Side-chain swaps in a nanobody designed against ribosomal protein eL30

The target is large ribosomal subunit protein eL30 from a Thermoproteota archaeon: MVDLAKELPLLFKTGKVVYGYKEVINVLYHGKVNGVIIASKIPKEIFDKLTYYCKLSNVPYYIFDGSSAELGKLCGKNFVISSIAILNAGESSILDLFKNE

The starting nanobody is: QVQLVESGGGSVQAGGSLRLSCAASGSDTNFDVTGWYRQAPGKQRELVAAIANTGITRYADFVKGRFTISRDNAKNTVYLQMNSLKPEDTAVYYCKANRWSERNYVPRDTYWGQGTQVTVSS

A model of the two together, with the target as the first chain:
Amino acid sequence: MVDLAKELPLLFKTGKVVYGYKEVINVLYHGKVNGVIIASKIPKEIFDKLTYYCKLSNVPYYIFDGSSAELGKLCGKNFVISSIAILNAGESSILDLFKNE
Amino acid sequence: QVQLVESGGGSVQAGGSLRLSCAASGSDTNFDVTGWYRQAPGKQRELVAAIANTGITRYADFVKGRFTISRDNAKNTVYLQMNSLKPEDTAVYYCKANRWSERNYVPRDTYWGQGTQVTVSS
């Protein structure tokens, strides 16, 4: 079980991320992404594009049960975050979200 | 059971064109993603292009607009049109199709074809 309240701040501090709907899609298309976190309470059109670009890039994703405001707060931000592309986990264990059980 | 059969490979001079086909057959051909991968001797298999069941496409950066992936749902066939071929494109080209787990959102039920050789001479 990954503790998002612990791991998300550590990811942002020590790792490499891209966040925002358009920025995540761009890096999925052009870069190497290890996983994507997607807020569940976002517009359906945006959610569908994010999940299909993950599938096209063979990148696992995790659905955060909450709003983009709640996800932003967990990342220690004062703005909403709809999605996070993880380029490097740094010292965090965030990639454990994508392990098959 | 599902089977993927590639065709359309062969030898061509640099600057030439080839069209690869990946025909799917079997009891359930409803894939989330179908794609083309390639593998040159001594190298790892790498993505060339992929197409989702929605029609959204993705290409590797090295394609640079030279290749086009498309799908004909009536024939359960995915195509790769390869133009402006270079010697560096020489490889075995594999078709891959898979579904996505709705439980934990990772790839599952992956199928591979046997591959078709593409050789581009200078």

The site on the target includes helical residues Leu28 to His30, Tyr52 to Ser57 and Phe98, a loop from Asn58 to Pro60, strand residues Tyr61 and Ile63, and the tail from Lys99 to Glu101. All structures and outcomes here are a model's predictions, plausible but untested by experiment.

Numbering runs sequentially along each chain, without an antibody numbering scheme. Every swap is in the binder, usually in one of its three binding loops, CDR1 to CDR3. Each mutant is made from and compared with the template, the best design so far. The first template is the starting nanobody, which the model cannot place reliably on the target, so its contacts are unknown.

1. Ala50Tyr + Trp100Pro puts an aromatic ring into CDR2 and trades one in CDR3 for rigid proline. If built, would this mutant be expected to outbind the template? Result: Probably not; it is predicted to fall short. Its placement is also uncertain, so no contact explains the loss.

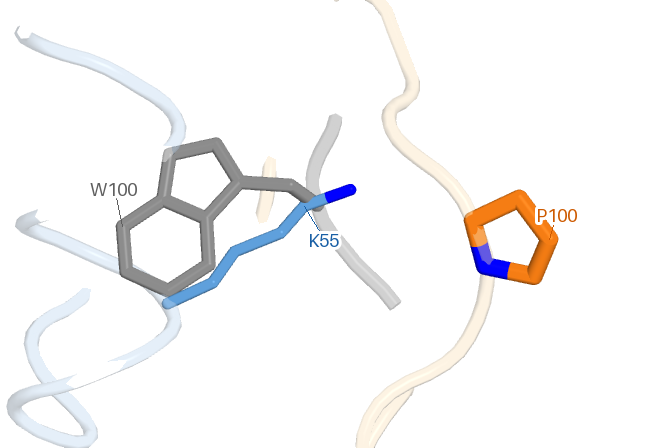
Trp100Pro near target Lys55, with the old binder laid onto the new pose; close-ups show old side chains in gray, new ones in orange and target residues in blue. The close-ups each come from a single predicted structure, whose polar contacts are dashed; the discussion ignores those that don't recur across predictions.

2. Val33Glu + Ala50Val adds a negative charge to CDR1 and a branched hydrophobic side chain to CDR2. Where does it land relative to the template? Result: Below it, in predicted binding. Without a dependable structure, neither swap can be singled out.

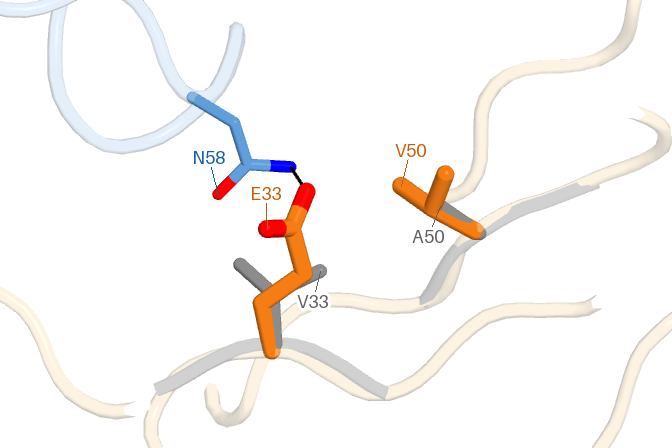
Val33Glu + Ala50Val near target Asn58, with the old binder laid onto the new pose.

3. Val33Lys + Asn104Gln gives CDR1 a positive charge and lengthens an amide side chain in CDR3. Should it bind better or worse than the template? Result: Worse; predicted binding drops, and the pose stays unresolved. Both charges at position 33 have now lost, which may reflect a preference for uncharged valine, though each came with a second swap.

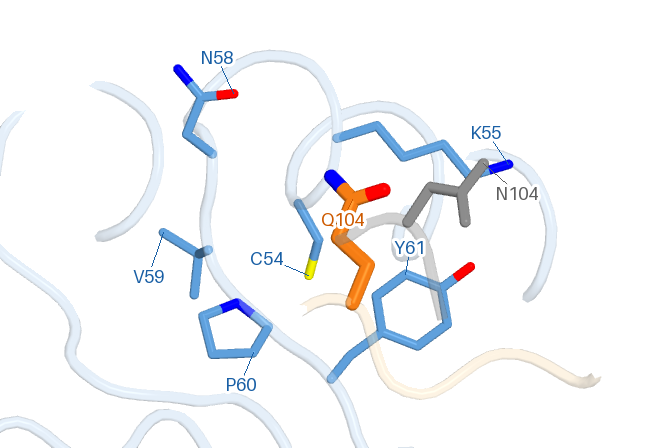
Asn104Gln with target Cys54, Lys55 and Asn58 to Tyr61, the old binder laid onto the new pose.

4. Trp100Ile + Asn104His replaces a broad ring with a branched aliphatic group and an amide with imidazole, both in CDR3. Would this mutant beat the template? Result: Probably not; it is modelled as weaker. There are no trustworthy contacts to say why.

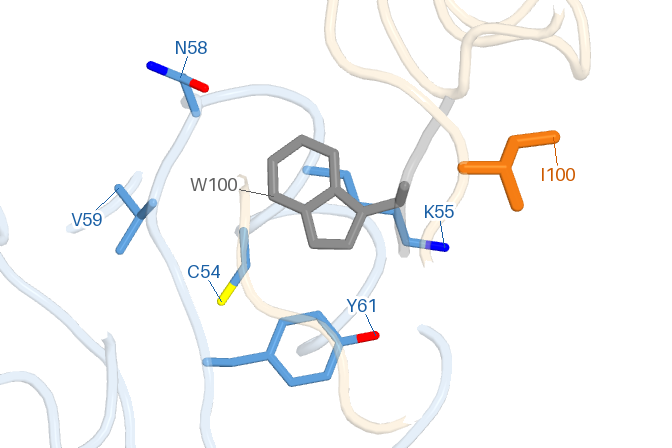
Trp100Ile with target Cys54, Lys55, Asn58, Val59 and Tyr61.

5. Ile56Ser makes a hydrophobic CDR2 residue small and polar. Where does it stand against the template? Result: On par, by prediction, and the template stays. With neither design clearly docked, the tie says little about what this position needs.

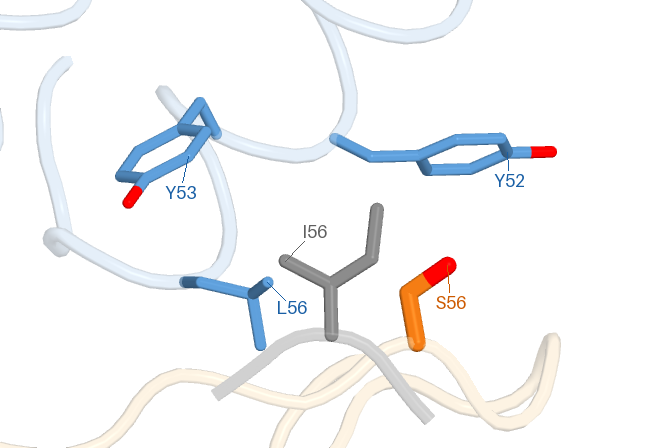
Ile56Ser with target Tyr52, Tyr53 and Leu56.

6. Ala52Tyr + Asn53Phe puts two aromatic rings side by side in CDR2. Is binding expected to improve or decline? Result: It is predicted to decline. The added bulk may be hard to accommodate, but the model offers no firm arrangement in which to check.

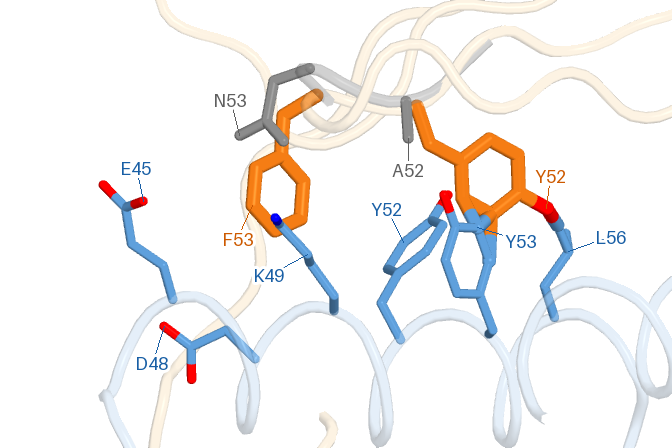
Ala52Tyr + Asn53Phe with target Glu45, Asp48, Lys49, Tyr52, Tyr53 and Leu56, the old binder laid onto the new pose.

7. Val33Trp + Trp100Glu adds a tryptophan to CDR1 and exchanges the one in CDR3 for an acid. Would this mutant outdo the template? Result: Probably not; its predicted binding is weaker and its position unsettled. Every mutant lacking Trp100 has lost so far, although none changes that residue alone.

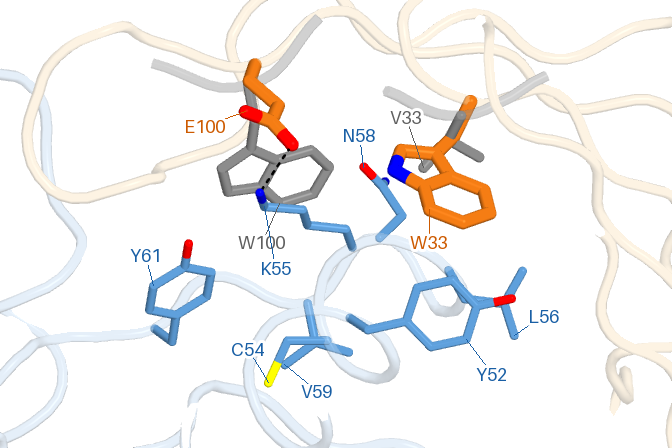
Val33Trp + Trp100Glu with target Tyr52, Cys54 to Leu56, Asn58, Val59 and Tyr61.

8. Tyr105Leu keeps a CDR3 side chain hydrophobic while removing its ring and hydroxyl. Where does it fall relative to the template? Result: About level in the model, so the swap is not kept. Its contacts remain unknown.

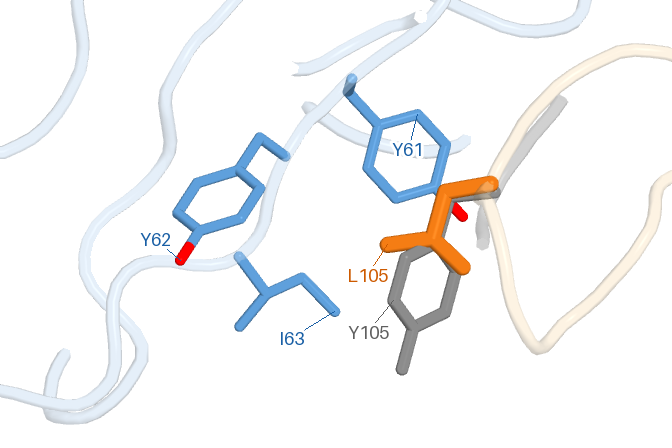
Tyr105Leu with target Tyr61, Tyr62 and Ile63.

9. Ile56Asn + Arg58Asn replaces a hydrophobic residue and a long, positive one in CDR2 with short amides. Should it bind better or worse? Result: Worse, according to the model, again without a credible pose. Serine at 56 made little difference, which casts some suspicion on Asn58 without isolating it.

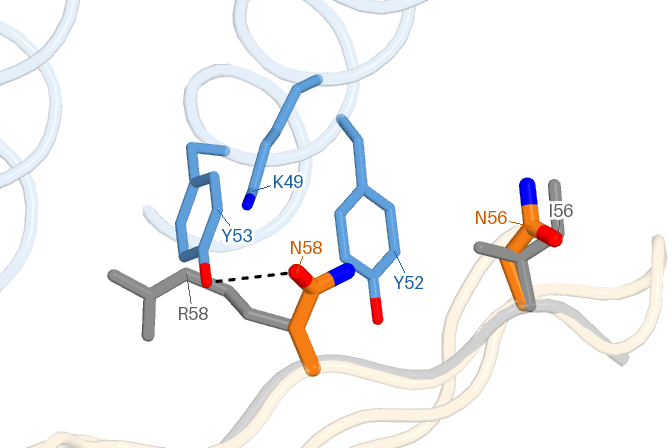
Ile56Asn + Arg58Asn with target Lys49, Tyr52 and Tyr53, the old binder laid onto the new pose.

10. Arg58Lys keeps the positive charge in CDR2 but exchanges a flat guanidinium group for a compact amine. Would this mutant beat the template? Result: Most likely, yes; predicted binding improves, and it becomes the template. The nanobody now docks convincingly. Lys58 hydrogen-bonds to the target's Leu28 backbone and Ser57 while lying against its Tyr29 and Leu56. Since arginine is also positive, the advantage probably lies in fit: a slim chain passes between hydrophobic neighbours and brings its amine to the oxygen atoms.

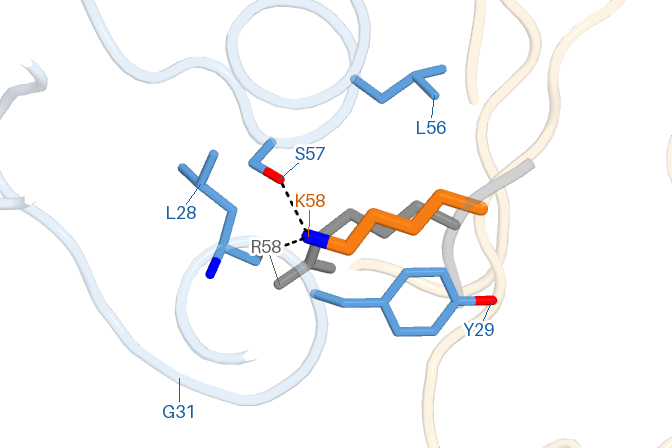
Arg58Lys with target Leu28, Tyr29, Gly31, Leu56 and Ser57.

11. Thr54Ile + Tyr105Leu changes CDR2 and CDR3. Thr54 touches target Tyr52, while Tyr105 makes a backbone-to-backbone hydrogen bond with target Tyr61 and rests against that residue and Ile63. Where does the mutant land? Result: Above the template in predicted binding, and both swaps carry forward. Ile54 still meets target Tyr52, and Leu105 keeps the backbone bond but loses the side-chain packing. Binder Asp32 gains a hydrogen bond to target Tyr52 and a salt bridge with Lys55. Nonpolar isoleucine may suit the tyrosine ring better than threonine does, but it is not tested alone.

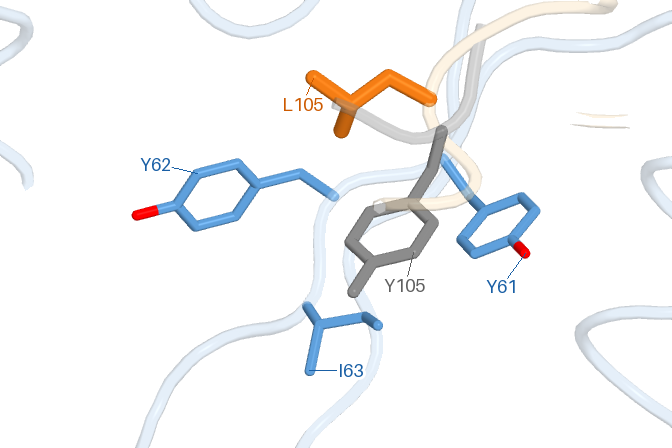
Tyr105Leu with target Tyr61, Tyr62 and Ile63.

12. Ile56Phe + Lys58Asn enlarges one CDR2 residue and shortens another. Ile56 contacts target Tyr52, Tyr53 and Leu56, while Lys58 lies along target Tyr29 and Leu56 and hydrogen-bonds to Ser57. Is binding expected to rise or fall? Result: It falls sharply in the prediction, and the model can no longer place the binder. Asparagine probably lacks lysine's reach, and phenylalanine may crowd the helix; either or both could be responsible.

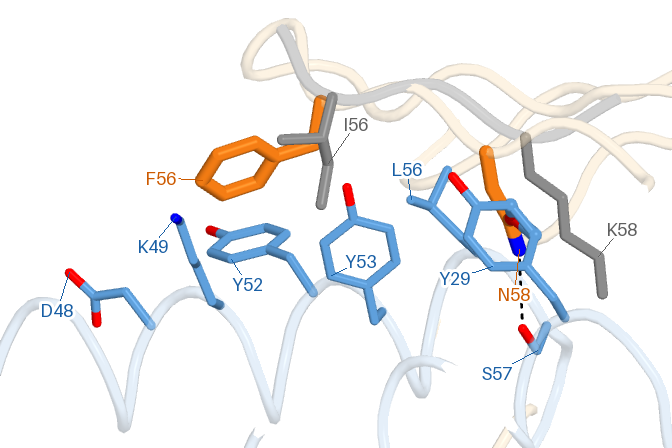
Ile56Phe + Lys58Asn with target Tyr29, Asp48, Lys49, Tyr52, Tyr53, Leu56 and Ser57.

13. Trp100Leu shrinks the CDR3 residue that spreads across target Cys54, Lys55, Asn58, Pro60 and Tyr61. Would this mutant outbind the template? Result: Probably not; it is predicted to fall far short, with no reliable docking left. This single swap isolates Trp100. Hydrophobicity alone is evidently not enough, and the broad, flat indole probably covers a surface that leucine cannot. The earlier losses with proline, isoleucine and glutamate fit that reading.

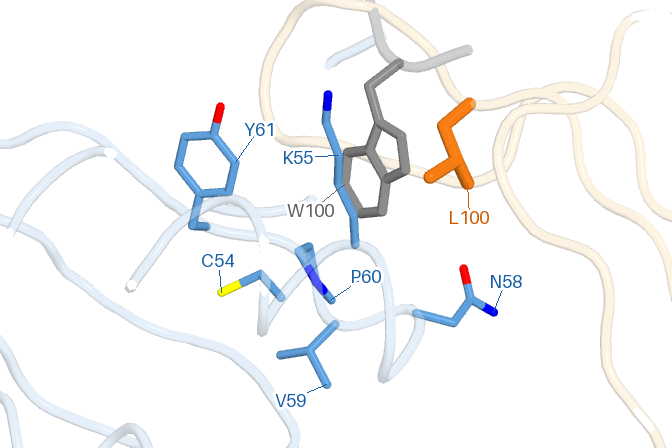
Trp100Leu with target Cys54, Lys55 and Asn58 to Tyr61.

14. Ala52Leu + Ile56Val redistributes bulk within CDR2. Ala52 touches target Tyr52 and Leu56, and Ile56 touches both of these and Tyr53. Where does the mutant stand? Result: Above the template, by prediction, and it takes over. Leu52 extends to target Lys55, while Val56 gives up Tyr53. In CDR3, Leu105 now reaches target Ile63 and Pro107 reaches Asn58. Binder Asp32 loses its hydrogen bond and salt bridge, so these appear dispensable. The pair may fit the helix more snugly, though the credit cannot be divided.

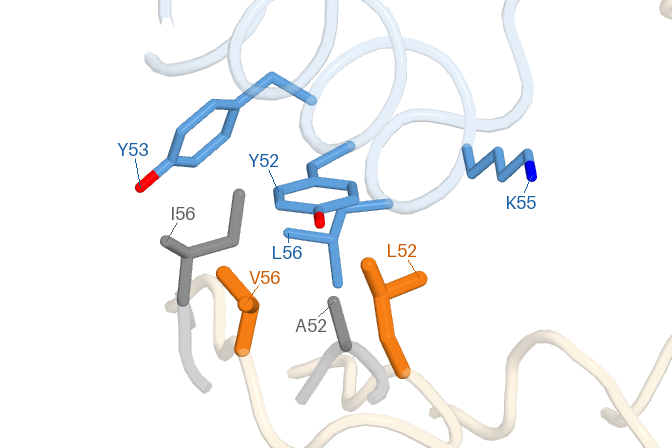
Ala52Leu + Ile56Val with target Tyr52, Tyr53, Lys55 and Leu56.

15. Lys58Asp + Leu105Tyr reverses a CDR2 charge and restores a CDR3 ring. Lys58 hydrogen-bonds to the target's Leu28 backbone and Ser57 and touches Tyr29 and Leu56. Leu105 bonds to the target's Tyr61 backbone and touches Tyr61 and Ile63. Should binding be better or worse? Result: Far worse in the model, and the pose becomes uncertain. Aspartate is the likelier cause, since it is short and cannot donate lysine's hydrogen bonds, whereas Tyr105 was present in an earlier well-docked template.

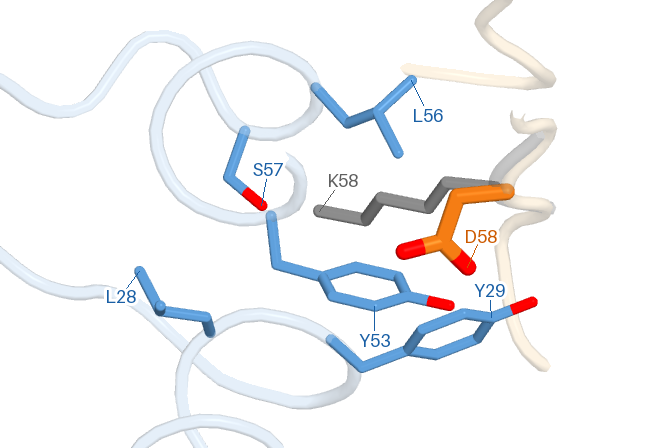
Lys58Asp with target Leu28, Tyr29, Tyr53, Leu56 and Ser57, the mutant laid onto the template's pose.

16. Tyr59Asn replaces a ring with a small amide at a CDR2 position whose backbone hydrogen-bonds to target Tyr29. Would this mutant beat the template? Result: Probably not; they are predicted to be about even, and the template stays. Asn59 keeps the bond, as is reasonable for a contact made by the main chain.

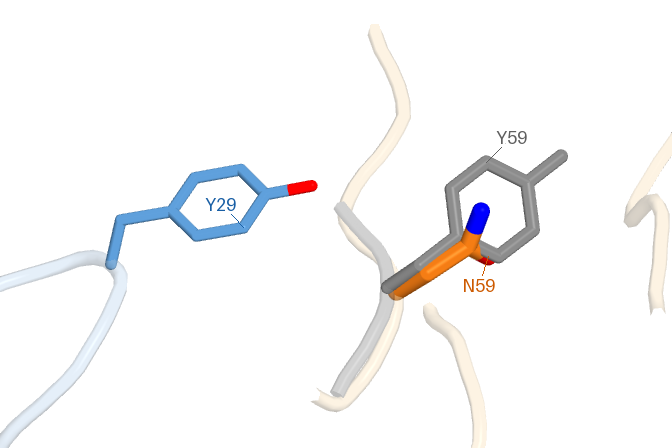
Tyr59Asn with target Tyr29.

17. Tyr59Asn + Leu105Tyr changes CDR2 and CDR3 together. Tyr59 has its backbone bond to target Tyr29, and Leu105 has its backbone bond to target Tyr61 and touches Tyr61 and Ile63. Where does the mutant land? Result: Above the template in predicted binding, and both swaps are kept. Asn59 alone made little difference, so the gain points to Tyr105, at least alongside Asn59. The contact partners are unchanged and do not explain it, though a ring may cover the target strand more fully. The benefit may depend on context, since leucine tied in mutant 8 and was part of the gain in mutant 11.

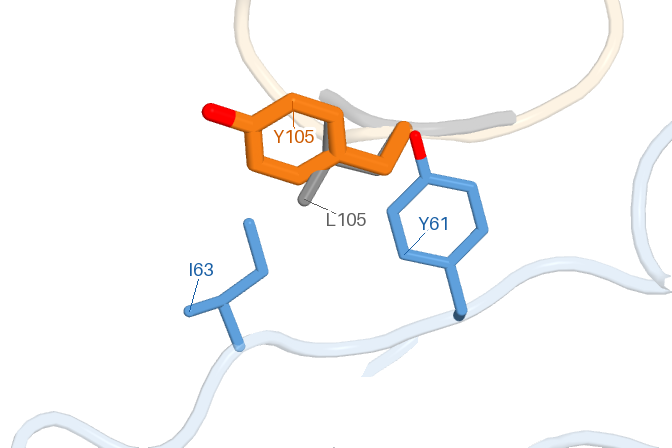
Leu105Tyr with target Tyr61 and Ile63.

The best design overall is mutant 17, carrying Ala52Leu + Thr54Ile + Ile56Val + Arg58Lys + Tyr59Asn, with Tyr105 restored. It is predicted to bind far better than the starting nanobody, through an interface modelled with confidence. Its sequence is: QVQLVESGGGSVQAGGSLRLSCAASGSDTNFDVTGWYRQAPGKQRELVAAILNIGVTKNADFVKGRFTISRDNAKNTVYLQMNSLKPEDTAVYYCKANRWSERNYVPRDTYWGQGTQVTVSS

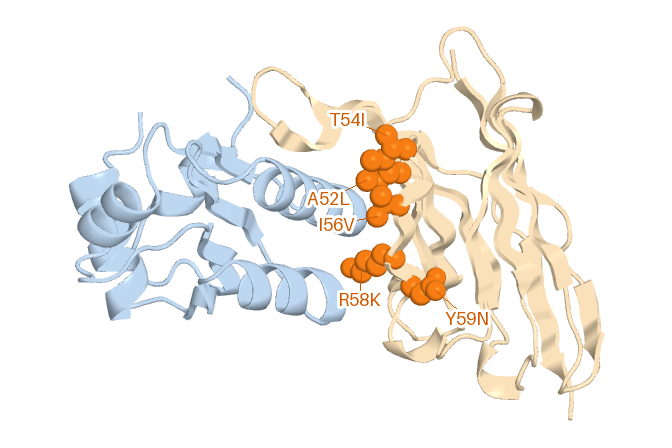
The final complex, with the target in pale blue, the binder in pale orange and side chains that differ from the start as orange spheres.

The predictions favor a binder built around two residues, each supported by a single swap. Lys58 supplies a slim, long side chain that passes target Tyr29 and Leu56 and donates hydrogen bonds to the Leu28 backbone and Ser57. Trp100 supplies a broad aromatic face, which in the final design covers target Lys55, Asn58, Val59 and Tyr61.

Around them, with less direct evidence, the predictions favor aliphatic side chains at binder positions 52, 54 and 56 against the target helix bearing Tyr52, Lys55 and Leu56, with Val33 also touching Lys55. Position 105 pairs its backbone with target Tyr61, and tyrosine is preferred there in the final setting. Position 59 bonds to target Tyr29 through its backbone and accepts tyrosine or asparagine. Binder Val106 and Pro107 flank target Pro60, framework Asp61 hydrogen-bonds to target His30, and Arg103 bonds to the target's Glu101 backbone, though none of these is varied.

The clearest changes to avoid are shrinking Trp100 and replacing Lys58, whether with arginine or with a short polar or acidic residue. Charged or bulky residues at 33 and aromatic rings at 50, 52, 53 or 56 also appear only in mutants with weaker predicted binding, but always beside another swap, so those warnings are less certain.